The target was a putative RNA-directed DNA polymerase from the 50 kb inversion clade.

Target sequence: MSKFDIEKFDGKISFSIWRVQMRVVLIQSRLKKVLDGKSKKPTSMTDDQWDELDEKTLSSIQLCLSNEVLLEVANKETVAALWLKLETLYMT

Starting minibinder sequence: MSEAERELERLLREVSSPKGPRDQEAQFELGQVLIRAQVTAPPSSDRRIRRLAKRARRELLRLLRRRQ

Backbone model:
Amino acid sequence: MSKFDIEKFDGKISFSIWRVQMRVVLIQSRLKKVLDGKSKKPTSMTDDQWDELDEKTLSSIQLCLSNEVLLEVANKETVAALWLKLETLYMT
Amino acid sequence: MSEAERELERLLREVSSPKGPRDQEAQFELGQVLIRAQVTAPPSSDRRIRRLAKRARRELLRLLRRRQ
């Protein structure tokens, strides 16, 4: 069961490696498109369905962040916004 | 209901408890179990998983407010 385990991102471990791990998990859950933002919503999906996927994905990512990192991104209401902020803060 | 869903509900009850874990480790464990539930659960569980994810996020925000 450990193949779905991901390290908590605390701002001290490699964000580049953690980012890859999180993307792999989201691909396996069929949620990777949410990282790319609403422009990637399939036309067969309603906006409400997209918002539900986004909320689910947001919760998953936030729960894998340390509190210190989470405070930097707690005001982001979409996955795409949170992900961009993490990249801005931690990817050089 | 899948094993991962039952585990997620159990963890949420523990985190909400006055005597349960209230730290970053509990937050992290909820995240791990939520991820497993999303990958392993059948499509019929999507509504329940969304509801549990919303509860998990609410508990996370509650923990952050207590740390301020």

All structures and binding effects here were computed, and would need experiments to confirm them.

The first step changed the binder's second helix with Q32F. Against the reference, our best design so far, it likely lost on binding. The glutamine had rested against target D5 and I6 and hydrogen bonded to the I6 backbone. With phenylalanine, the binder could not be placed reliably, perhaps because the ring cannot make that bond. The starting design stayed.

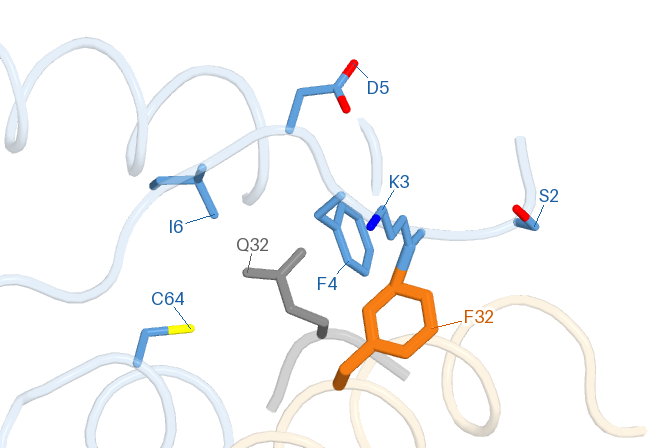
Q32F near target F4, D5 and I6, with the old side chain gray, the new one orange and target residues blue. Only one of the repeated predictions is pictured each time, with dashes for its possible hydrogen bonds; the text follows the consensus of the predictions, so the two can differ.

Once L61F was introduced in the third helix, the design became a tighter binder in the prediction. The leucine had made no consistent contact, whereas the phenylalanine lay against target Q62, and binder Q24 gained a hydrogen bond to the backbone of target N67. The larger side chain probably bridged a gap. This became the reference.

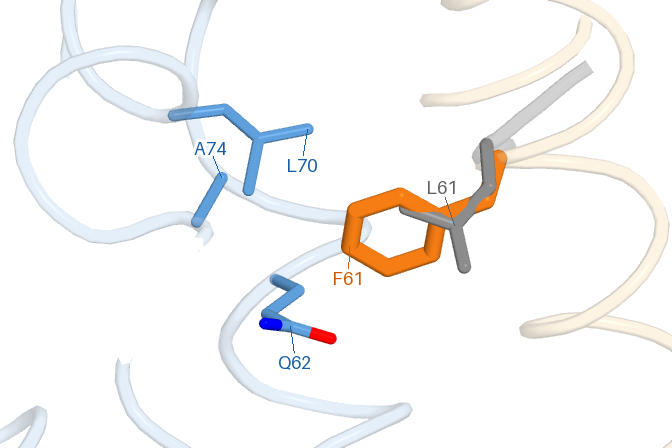
L61F with target Q62, L70 and A74.

Next came F28V, in the second helix. Think of it as a large predicted downgrade to this reference. The ring had touched target E7, K8 and C64, and the variant had no dependable placement. In this setting, the binder may have been unable to spare that packing. The change was dropped.

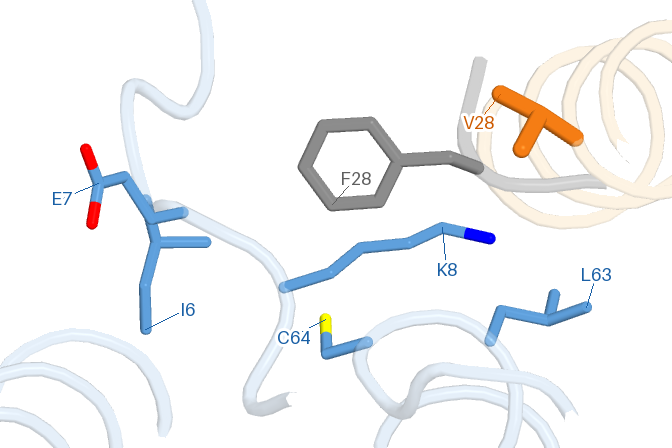
F28V with target E7, K8 and C64.

I35Q was evaluated next, and the computed call on binding was strongly unfavorable. The isoleucine, on the second helix, had sat against target V25, and with glutamine no convincing complex emerged. A polar amide presumably suited that greasy surface poorly, so isoleucine stayed.

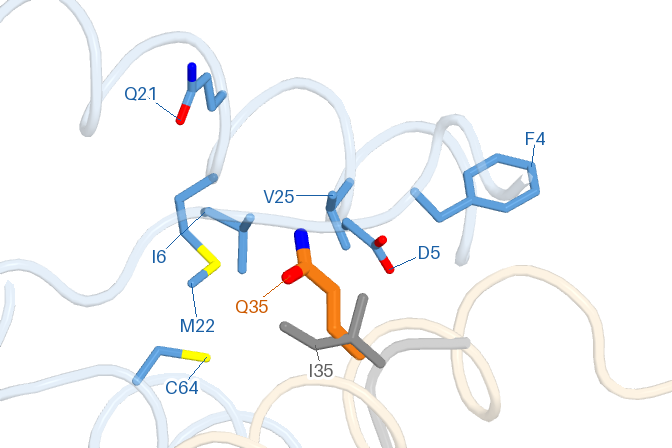
I35Q laid onto the earlier design's pose, near target F4, M22 and V25.

Then came a variant pairing Q24E with F28V. The predicted verdict was a badly impaired binder. Binder Q24 had leaned on target N67 and hydrogen bonded to its backbone, while F28 covered target E7, K8 and C64. The pair left the binding position uncertain and was discarded. Since F28V alone had already fared badly in this reference, we learned little about the glutamate.

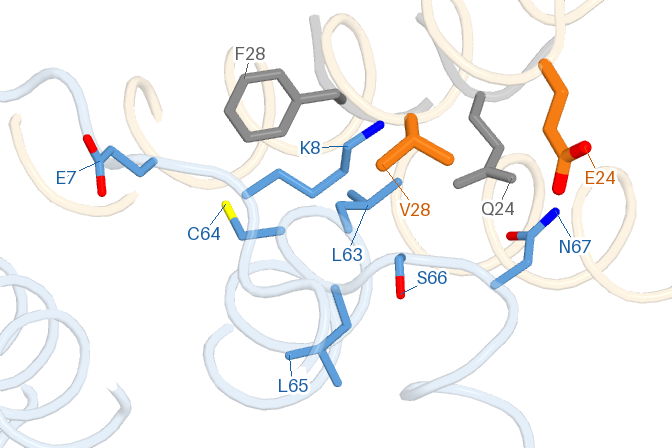
Q24E and F28V laid onto the earlier design's pose, near target K8, C64 and N67.

When R50Y was made in the third helix, predicted binding went up sharply. The arginine had formed a salt bridge with target E52 and touched K56. The tyrosine lay along target E52 and E55, hydrogen bonding to E55. Binder V39 also gained contact with target S29, and binder I49 with target K56. A broad ring with a hydroxyl apparently suited this acidic patch better than a flexible positive charge. Y50 was carried forward.

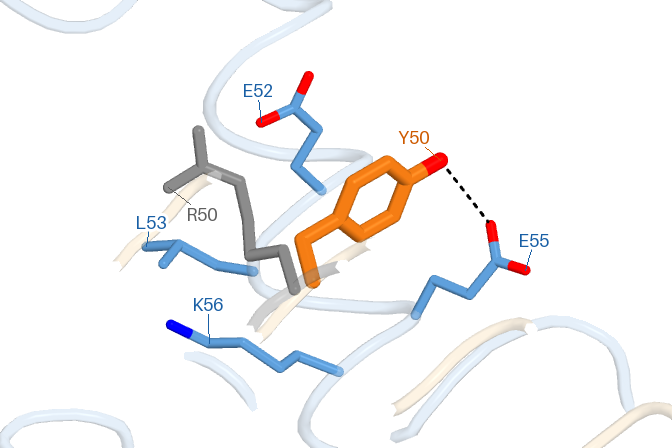
R50Y with target E52, E55 and K56.

The next step combined D46Q and R57N, both in the third helix. Against the reference, the pair likely won on binding. The aspartate had only grazed target K56, and the glutamine hydrogen bonded to it. The arginine had contacted target S59 and hydrogen bonded to Q62, while the shorter asparagine hardly reached either. Elsewhere, binder I35 gained target F4, M22 and L26, although binder Q27 and Q32 lost hydrogen bonds. The gains may have outweighed the losses, but neither change could be credited alone. Both entered the reference.

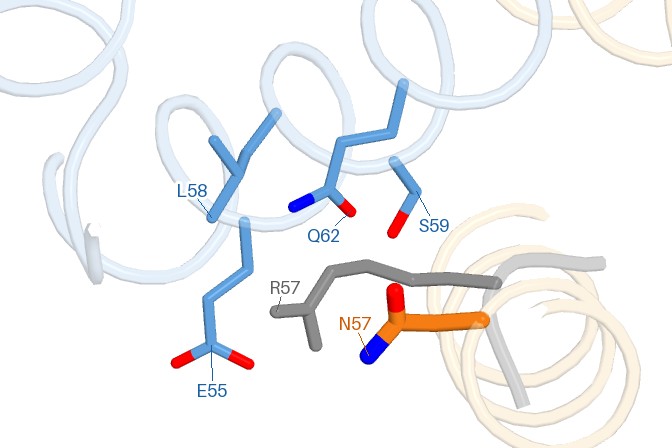
R57N with target S59 and Q62.

Once F28E was introduced, the design became a much weaker binder in the prediction. The phenylalanine had been covering target I6, E7, K8 and C64, and the glutamate variant found no clear position. A negative charge on a partly nonpolar patch, beside target E7, was plausibly costly. The reference stood.

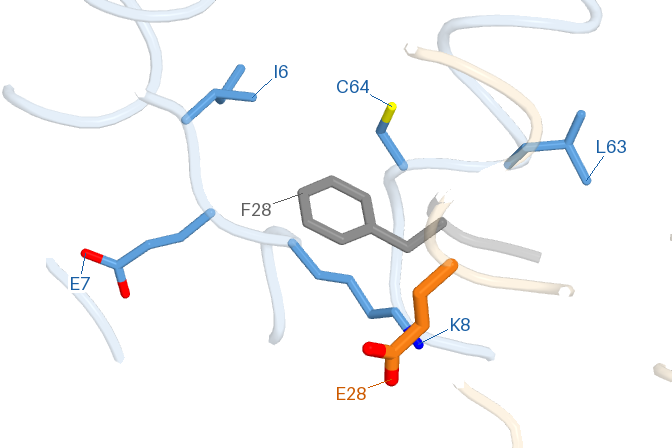
F28E laid onto the earlier design's pose, near target I6, E7, K8 and C64.

Now take F28K with Y50R. Think of that pair as a steep downgrade to expected binding. It removed the ring lying over target I6, E7, K8 and C64, along with the tyrosine bonded to target E55, and no trustworthy complex resulted. Undoing the earlier gain at binder position 50 probably hurt, though the lysine's share could not be separated. Neither was kept.

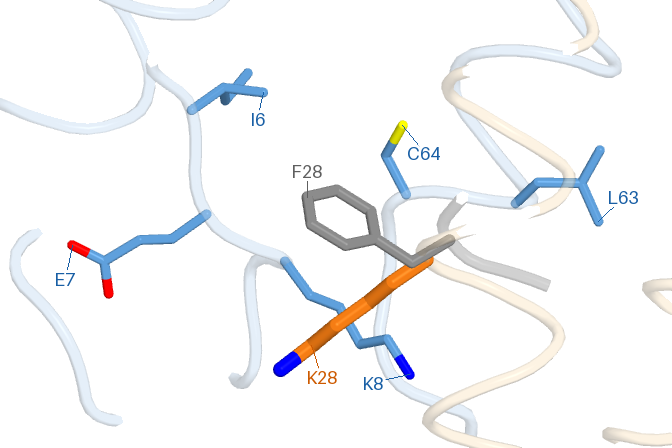
F28K laid onto the earlier design's pose, near target I6, E7, K8 and C64.

Q38L, in the second helix, was evaluated, and the modelled call was strongly unfavorable. The glutamine had touched target L31 and hydrogen bonded to K56. Leucine touched both but could not make the bond, and binder I35 lost target F4, M22 and L26. New contacts, including a salt bridge from binder E25 to target K8, apparently did not compensate. Glutamine stayed.

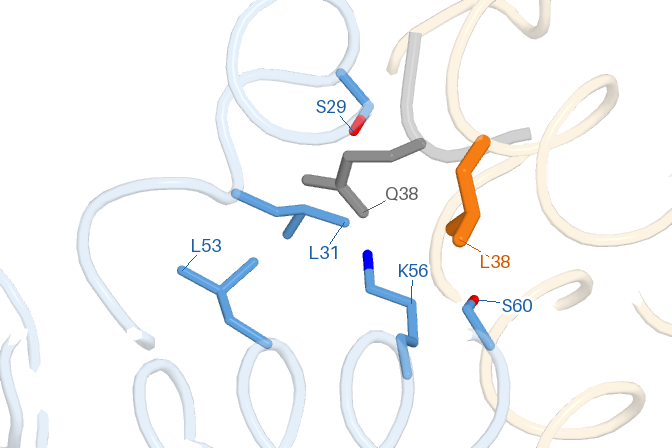
Q38L with target L31 and K56.

For the variant carrying Y50Q and L64M, the predicted verdict was a severely impaired binder. The tyrosine had engaged target E52 and E55, and the leucine, farther along the third helix, had met target N67, L70 and L71. The variant could not be positioned with confidence and was set aside. Losing the ring was a plausible cause, but the methionine may have contributed.

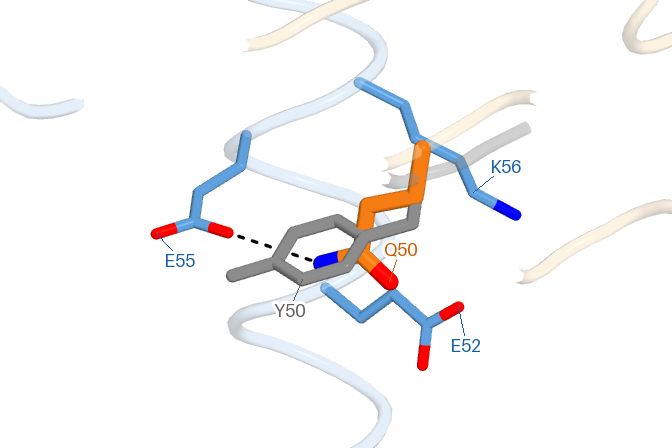
Y50Q with target E52, E55 and K56.

When K54R and L60P were made together, computed binding went far down. The lysine had only brushed target E55, but the leucine had nestled among target Q62, L63 and L70. No reliable arrangement emerged for the pair. Proline tends to break helices, which made it the likelier culprit, although it was not tested alone. The reference was unchanged.

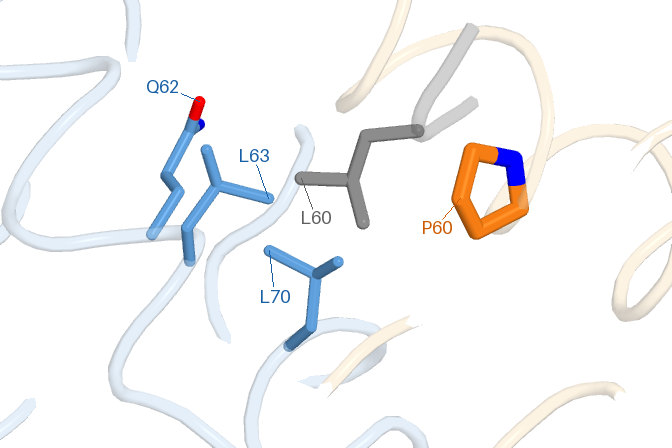
L60P with target Q62, L63 and L70.

Back on the second helix, Q27M likely lost on binding against the reference. The glutamine had skimmed target L63 and N67, and the methionine settled onto L63. However, binder L30 lost its own contact with that residue, and binder I35 lost target M22 and L26. Despite some gains elsewhere, the new packing may have displaced more useful packing. The change was dropped.

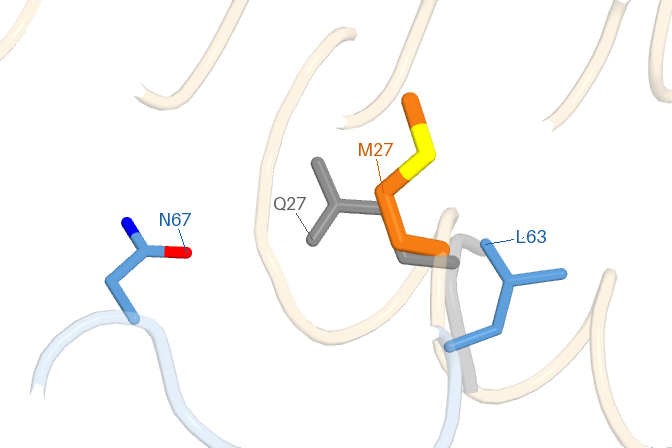
Q27M with target L63 and N67.

Once F28V and N57R were introduced together, the design became a tighter binder in the prediction. Valine kept target K8 and C64 while giving up I6 and E7. Arginine restored the contact with target S59 and the hydrogen bond to Q62, and binder Q32 regained its bond to the target I6 backbone, though packing on target F4 was lost. Both changes were carried forward.

Notice that F28V had fared very badly earlier, when binder R57 was also present. This variant differed from that single change only by Q46 and Y50, so a better anchored third helix may have made the smaller side chain affordable. That did not show that valine itself helped.

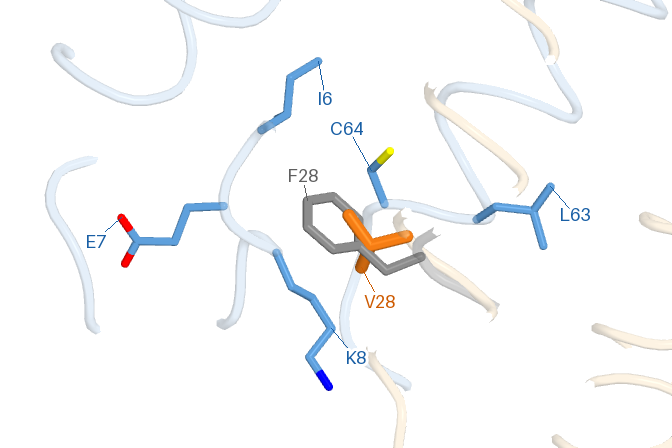
F28V with target I6, E7, K8 and C64.

Then came L64A, near the end of the third helix. Think of it as a neutral change for predicted binding. The leucine had reached target N67, L70 and L71, while alanine kept only N67, and binder Q38 lost contact with target S29. That packing seemingly added little. With no clear gain, the reference kept leucine.

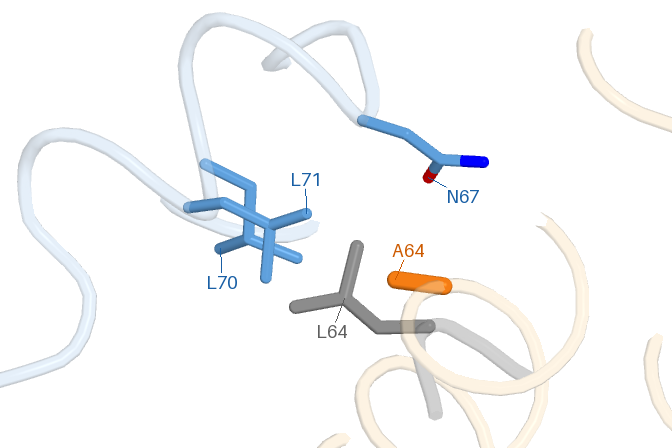
L64A with target N67, L70 and L71.

I49M and A53G were evaluated together, and the computed call was strongly unfavorable. Both sat on the third helix facing target K56, the isoleucine scarcely touching it and the alanine resting against it. The variant had no credible placement and was not kept. Glycine may have loosened the helix as well as removing that contact, but its effect was not isolated.

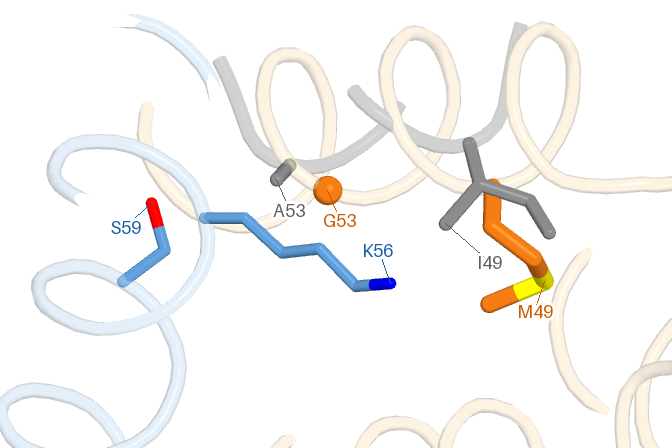
I49M and A53G with target K56 and S59.

The best design overall therefore carried F28V, D46Q, R50Y and L61F, with position 57 back at its original arginine. It was predicted to bind far better than the start, with a confidently modelled interface.

Final sequence: MSEAERELERLLREVSSPKGPRDQEAQVELGQVLIRAQVTAPPSSQRRIYRLAKRARRELFRLLRRRQ

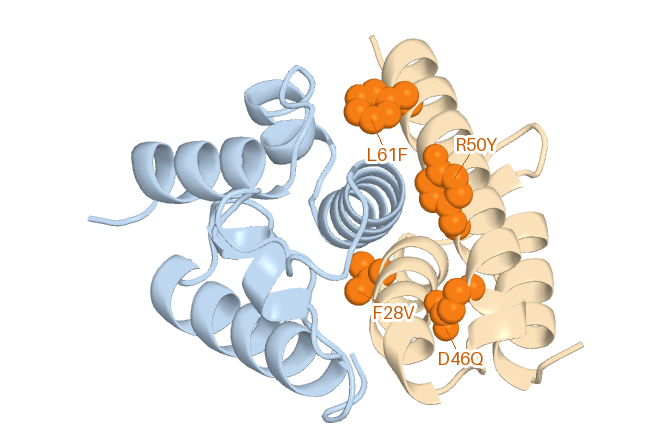
The whole final complex, with the target pale blue, the binder pale orange and side chains that differ from the start as orange spheres.

So what did this target want? On the binder's second helix, the predictions favored a hydrophobic I35 against target M22, V25 and L26, flanked by hydrogen-bonding glutamines: Q32 to the target I6 backbone and Q38 to target K56. Binder position 28 did best with a nonpolar side chain over target K8 and C64, with valine acceptable only alongside binder Q46, Y50 and R57.

On the third helix, they favored Y50 against target E52 and E55, and an aromatic F61 against target Q62, L70 and A74. The best design also kept R57 bonded to target Q62 and L60 against target L63 and L70, while binder position 64 tolerated alanine.

The predictions argued against swapping the binder's glutamines at 27, 32 and 38 for nonpolar residues, putting a polar group at 35 or a charge at 28, and, on the evidence of paired changes only, placing proline or glycine within the third helix.